# Recognizing the RelE toxin: a two-helix binder, residue by residue

The target is the addiction module toxin RelE from Legionellales.

Target sequence: MDTLFIKTTPAFDRVAKKLFTTDVLEELYDYLSEHPEKGDIIAGTGGVRKLRWKTGRNNKGKSGGVRVLYHYSKDILIILITAYSKTDKENITQAERNELKQLMPNLIEKYKSEL

Starting binder, the first reference: DLRELVRELMRVYYVLKPIVDEAERQASQFKSEEERRRYRELKRAFLDLVEYIIFLRIAARFENQ

Modelled complex:
Amino acid sequence: MDTLFIKTTPAFDRVAKKLFTTDVLEELYDYLSEHPEKGDIIAGTGGVRKLRWKTGRNNKGKSGGVRVLYHYSKDILIILITAYSKTDKENITQAERNELKQLMPNLIEKYKSEL
Amino acid sequence: DLRELVRELMRVYYVLKPIVDEAERQASQFKSEEERRRYRELKRAFLDLVEYIIFLRIAARFENQ
């Protein structure tokens, strides 16, 4: 049996309440369980991936999809870091990418220790 | 403002990281459960700091948009 864990950070939990219905969030978890490498790696971040997703709150077909930022440790762990509306977030800066690259190994270590 | 707070916490991170790394290198030599417990607490606090910095960086982007 595959033992891929999905963990969420406090930042993800906070924004997910605003961005997703429960059903859409469960679909996200199911999707990542089956396709954990689907998100594109953001260069210079130490492996943070970005996935486009639906919100469930814009069921009328309006634009404004969501970006989900996550990390995937092969066959072990997914960390859902944050999410944001496409219209609310510009690209992260090079300085922010460098900080993520510095910090991500320790974040991964934290979540692996909690398995 | 949140960006200044993040910068301050990154300074703390850079002070703490070598201390934590040194304690980790020495961890296999700890003889007592008290020493091991103190190391686990230090490490947990450090990792919680890392998560909090990431959280605040994310919050800072939303506060300035």
């Amino acid at each position: 049996m595959d033992t891929l864990f999905i963990k969420t950070t406090p930042a993800f939990d906070r924004v997910a309440k605003k961005l997703f219905t429960t059903d859409v969030l469960e679909e996200l978890y199911d999707y990542l369980s089956e396709h954990p490498e689907k998100g594109d790696i953001i260069a210079g971040t130490g492996g943070v991936r970005k996935l486009r997703w639906k919100t469930g709150r814009n069921n009328k077909g309006k634009s404004g999809g969501v970006r989900v930022l996550y990390h995937y440790s092969k066959d072990i762990l997914i960390i859902l870091i944050t999410a944001y509306s496409k219209t609310d977030k510009e690209n992260i800066t090079q300085a922010e990418r460098n900080e993520l690259k510095q910090l991500m190994p320790n974040l991964i270590e934290k979540y692996k220790s909690e398995l | 403002d949140l960006r200044e707070l993040v910068r301050e916490l990154m300074r703390v991170y850079y002070v703490l990281k070598p201390i934590v790394d040194e304690a980790e290198r020495q961890a296999s030599q700890f003889k007592s459960e008290e020493e091991r417990r103190r190391y686990r607490e230090l490490k947990r606090a450090f990792l919680d700091l890392v998560e909090y910095i990431i959280f605040l960086r994310i919050a800072a982007r939303f506060e300035n948009q």

All structures and binding effects described here come from computation; none has been measured.

## Helix 2 and the chain's end

The first round makes the edit K43→R. K43 sits near the start of the binder's helix 2, where it forms a salt bridge with the target's E109. The edited design scores below the reference in predicted binding, so K43 stays. R43 still forms the salt bridge with E109. Charge and partner are both unchanged, and the contacts do not explain the drop.

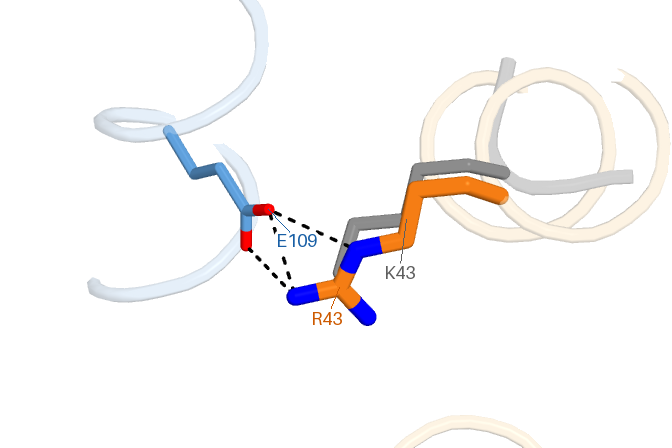
K43→R beside target residue E109, with the old side chain in gray, the new one in orange and the target's residue in blue. Dashes in these pictures mark polar contacts in a single prediction; the text counts only contacts that most of the models share.

The next edit is Q65→Y, at the binder's last residue, in the loop after helix 2. Q65 only grazes the target's D88. The change is computed to be neutral, and the reference is kept. Y65 now packs against the target's R14, but this contact at the chain's end probably adds too little to register.

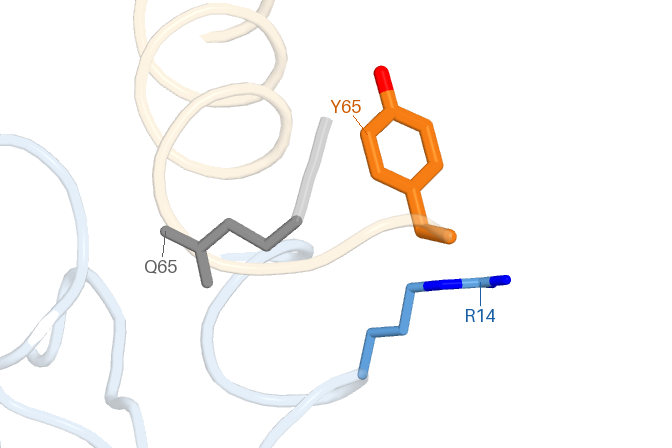
Q65→Y near target residue R14, with the old binder laid onto the new pose.

Round three turns to the middle of helix 2 with E51→K. E51 packs against the target's L107, K110 and Y111, forms a salt bridge with K110 and hydrogen-bonds to Y111. The edit is predicted to destabilize the complex severely, and E51 remains. The model no longer settles on a trustworthy placement, so K51's contacts cannot be read. The likely problem is charge: a lysine here would face K110, positive against positive.

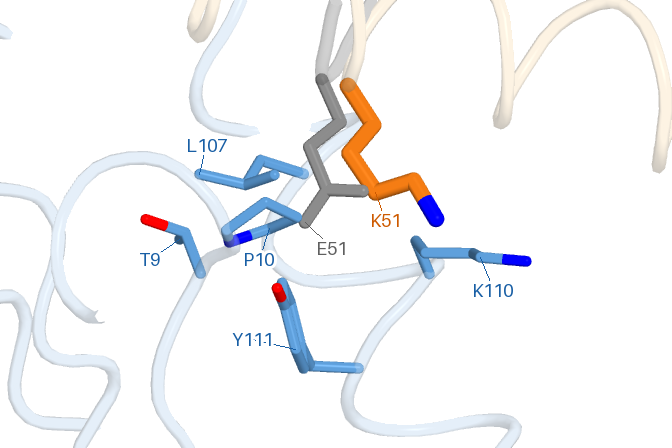
E51→K in its setting of target residues T9, P10, L107, K110 and Y111.

D48→H lies one helical turn before E51. D48 makes a salt bridge with the target's K110. The substitution is computed to be unfavorable, and the reference does not change. H48 packs on K110 but no longer pairs with it, and two neighbors lose contacts: F46 with N106, and F55 with R14. An inference from charge fits: histidine, mostly neutral or partly positive, cannot replace an acid beside a lysine.

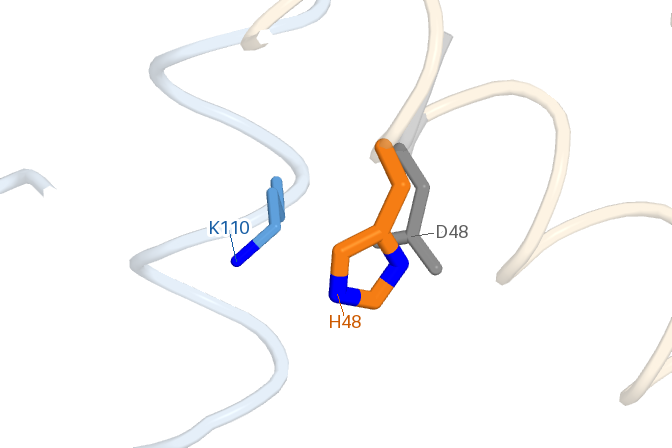
D48→H at target residue K110.

The following round returns to the last residue with Q65→K, starting again from a glutamine that only grazes D88. Predicted affinity stays level, and the glutamine is retained. K65 makes only a marginal contact, with the target's K18. Like the tyrosine tried earlier, it suggests that this end of the chain has little influence.

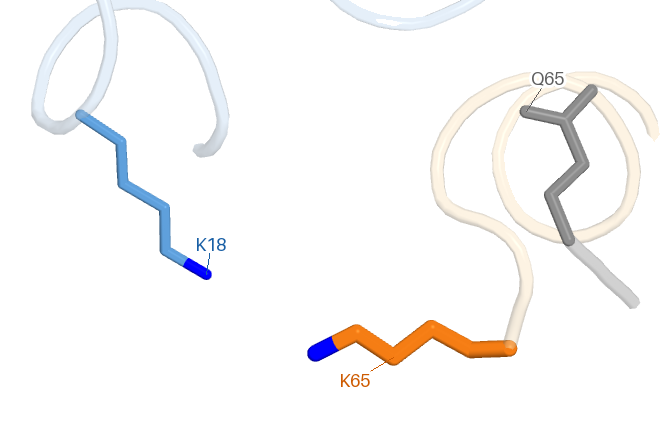
Q65→K near target residue K18, with the old binder laid onto the new pose.

## Where the two helices meet the target

K17→Q moves to helix 1. K17 lies close to the target's Q102 and N106 without making firm contact. The edited design ranks level with the reference, which is kept. Q17 gains a hydrogen bond to Q102, yet the prediction does not move; a single polar contact of this kind may be worth little once the cost of drying both partners is paid.

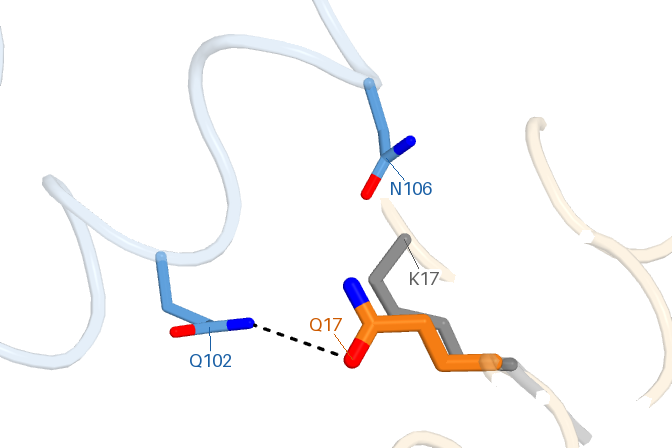
K17→Q beside target residues Q102 and N106.

F55→E exchanges an aromatic residue for an acid in the second half of helix 2. F55 packs on the target's P10, A11 and R14. The edit is predicted to stabilize the complex, a plain gain, and the design with E55 becomes the new reference. E55 keeps its packing on A11, gives up P10 and forms a salt bridge with R14. Pairing opposite charges probably suits this spot better than laying a ring against an arginine. Elsewhere, the binder's R44 now sits near K110, a like-charge contact.

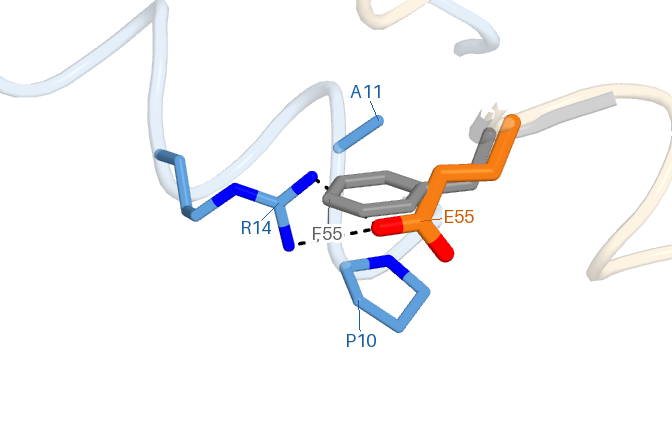
F55→E against target residues P10, A11 and R14.

Y14→R is on helix 1, where Y14 packs on the target's Q102. The result is no real change in the score, and the reference stands. R14 of the binder hardly touches Q102. Small shifts nearby go both ways: I58 gains packing on A11 and I81, while I54 loses L100. The lost tyrosine contact seems to have mattered little.

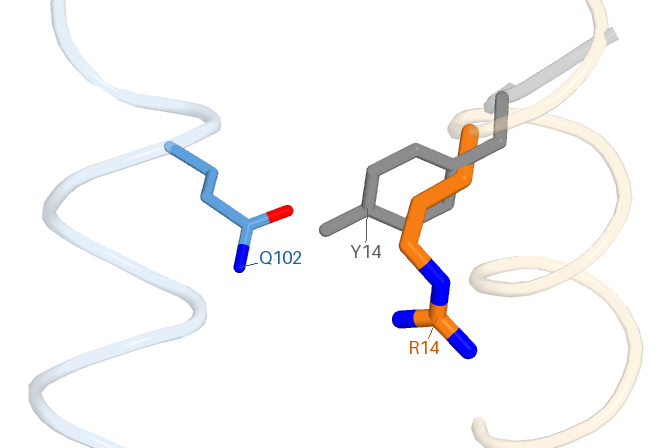
Y14→R at target residue Q102.

E51→M revisits the middle of helix 2, where the glutamate still packs on L107, K110 and Y111, pairs with K110 and hydrogen-bonds to Y111. The methionine is expected to reduce affinity by a large margin, and E51 is retained. M51 keeps all three packing partners and adds T9, but the salt bridge and the hydrogen bond are gone. Read with the lysine result, this suggests that the acid itself matters here, beyond the space it fills.

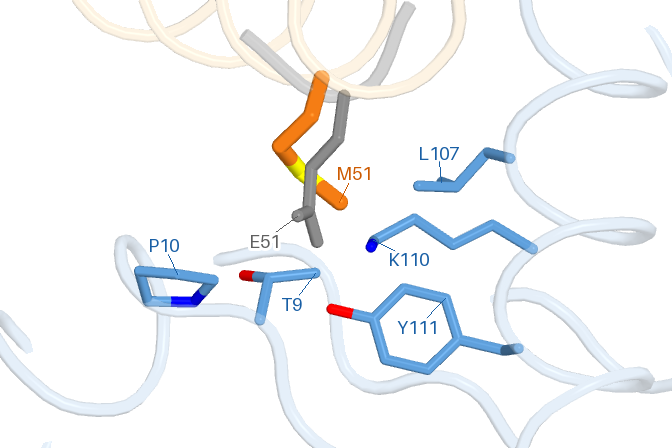
E51→M among target residues T9, P10, L107, K110 and Y111.

## The far end of helix 2

N64→E changes the next-to-last residue, in the closing loop, where N64 has no steady contact with the target. The design is computed to bind about as well as the reference, which stays in place. E64 finds no steady partner either, so an added negative charge has nothing definite to act on.

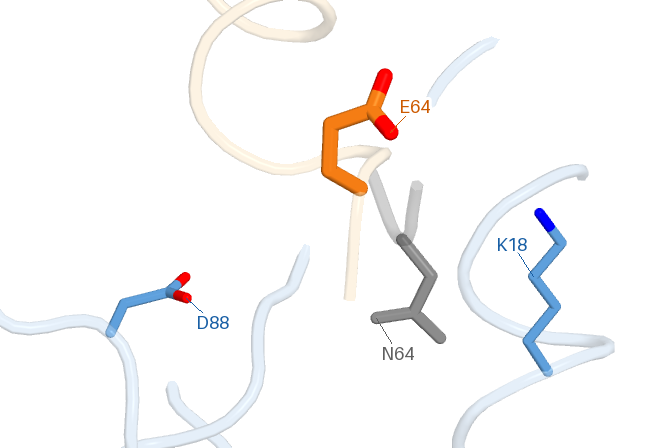
N64→E with target residues K18 and D88 nearby.

F62→R sits at the end of helix 2, where F62 packs on the target's Y84. The outcome is again a tie in predicted affinity, and the phenylalanine is kept. R62 still packs on Y84 and adds a salt bridge with E96. The new charge pair may simply offset the loss of a greasy ring.

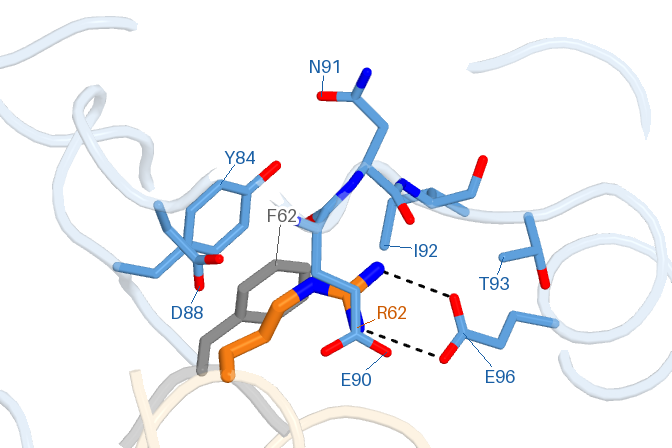
F62→R near target residues Y84, D88, E90, N91, I92, T93 and E96.

## Helix 1 along the target's Q102, L103 and N106

Y13→F removes a single hydroxyl group from helix 1. Y13 packs on the target's Q102 and L103 and hydrogen-bonds to Q102 and N106. The edit is computed to be favorable, clearly so, and F13 is carried into the new reference. The ring keeps its packing on Q102 and L103 and loses both hydrogen bonds. Around it, K17 gains a hydrogen bond to N106 and E55 one to the backbone of A11, while E51 loses its salt bridge with K110. A plausible reading is that a purely nonpolar ring suits the packing against L103.

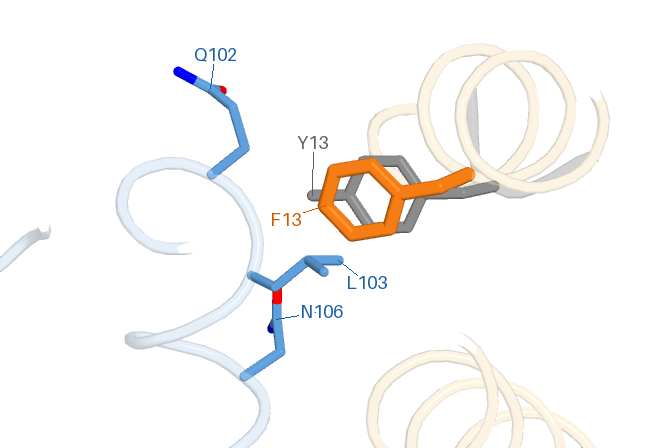
Y13→F against target residues Q102, L103 and N106.

M10→H lies about one turn earlier on helix 1. M10 packs on the target's E99 and L103. The histidine version scores below the reference, and M10 remains. H10 touches the same two residues, though Y14 loses its packing on Q102. Histidine is more polar than methionine, which probably makes it a poorer partner for L103.

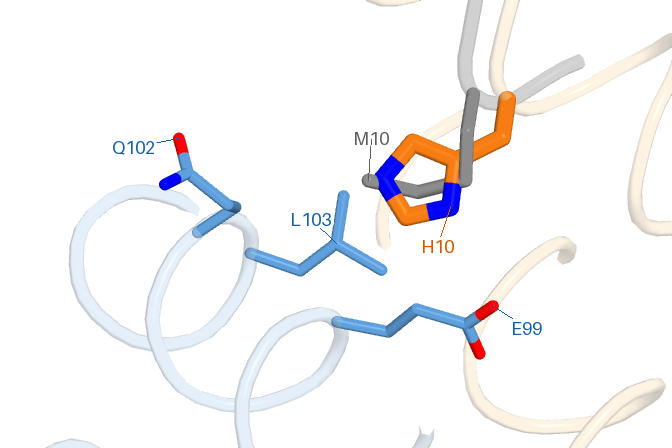
M10→H beside target residues E99, Q102 and L103.

E24→N is near the end of helix 1, where E24 sits close to the target's E109, negative near negative. The predicted affinity is essentially unaltered, and the reference holds. N24 has no steady contact with the target. Removing the like charge brings no visible benefit, so the repulsion was probably weak.

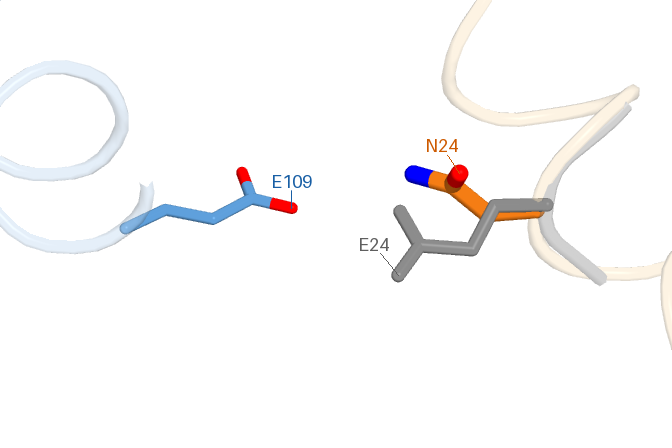
E24→N near target residue E109.

## Helix 2 across the target's E96, E99 and N106

R57→M replaces a charged side chain on helix 2. R57 packs on the target's E96 and forms a salt bridge with E99. The change is expected to enhance affinity, by a plain step, and M57 enters the new reference. M57 packs on E96, E99 and L100. The binder's R3 now pairs with E99, and E51 regains its salt bridge with K110. The nonpolar side chain probably suits L100, while E99 still has a positive partner.

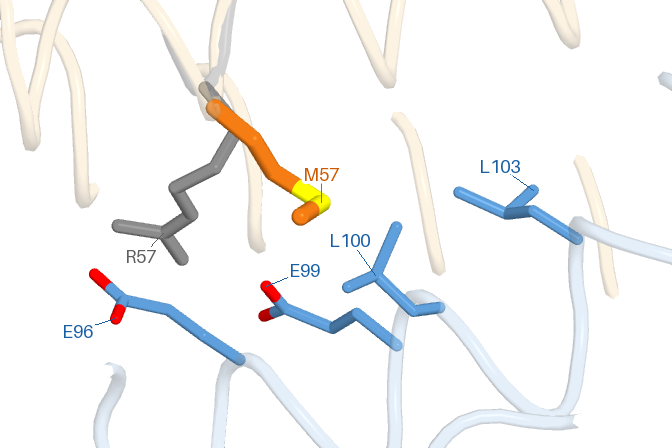
R57→M over target residues E96, E99, L100 and L103.

R61→K is one turn further along. R61 packs on the target's K89 and E96, pairs with E96, hydrogen-bonds to the backbone of N91 and lies near the like charge of K89. The model sees no meaningful difference, and R61 stays. K61 keeps the salt bridge and the backbone hydrogen bond, and trades packing on K89 for I92. Either positive side chain appears able to do this job.

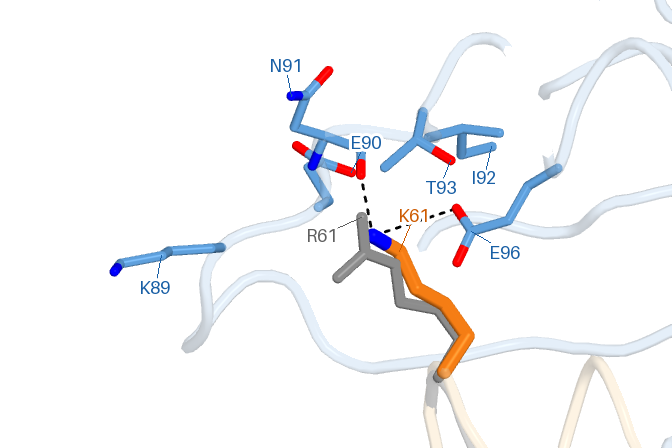
R61→K among target residues K89, E90, N91, I92, T93 and E96.

L47→I reshapes a nonpolar side chain early in helix 2. L47 packs on the target's N106, E109 and K110. The edit is predicted to weaken binding greatly, and L47 is kept. I47 loses E109, and neighbors lose more: D48 its salt bridge with K110, K17 its hydrogen bond to N106, and V50 its packing on N106. Isoleucine is equally greasy but branches closer to the backbone, so shape is the likelier cause.

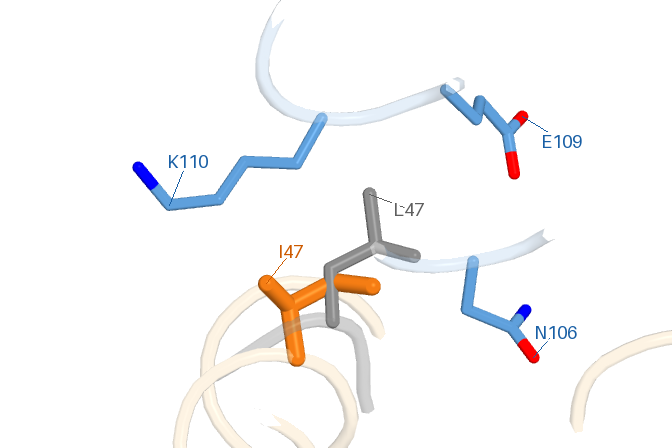
L47→I at target residues N106, E109 and K110.

## The best design

The best design carries F55→E, Y13→F and R57→M, and it is predicted to bind far better than the starting binder.

Final sequence: DLRELVRELMRVFYVLKPIVDEAERQASQFKSEEERRRYRELKRAFLDLVEYIIELMIAARFENQ

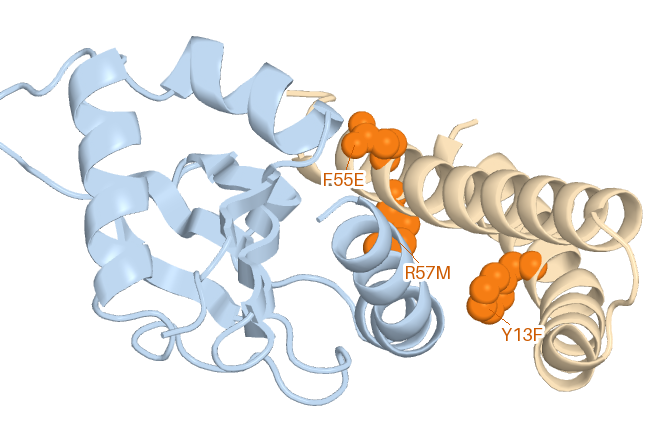
The whole final complex, with the target in pale blue, the binder in pale orange and the side chains that differ from the start as orange spheres.

## What this target wants from a binder

The predictions favor a helix 2 that carries acids where the target is positive. Position 51 should be glutamate, facing K110 and Y111: both lysine and methionine cost heavily there. Position 48 favors aspartate toward K110, and position 55 favors glutamate toward R14 over phenylalanine. Opposite E109, lysine at 43 is preferred to arginine, for reasons the contacts do not show.

Nonpolar side chains are favored along L100, L103 and N106: phenylalanine at 13, methionine at 10 and 57, and leucine at 47, where even isoleucine is predicted to fit badly. Position 61 needs a positive side chain near E96 and N91, and either arginine or lysine serves.

Positions 14, 17, 24, 62, 64 and 65 tolerated every edit tried, so they offer freedom more than gain. The things to avoid are a positive charge facing K110, a polar swap against L103, and the assumption that a new contact means better binding: several edits gained one with no predicted benefit.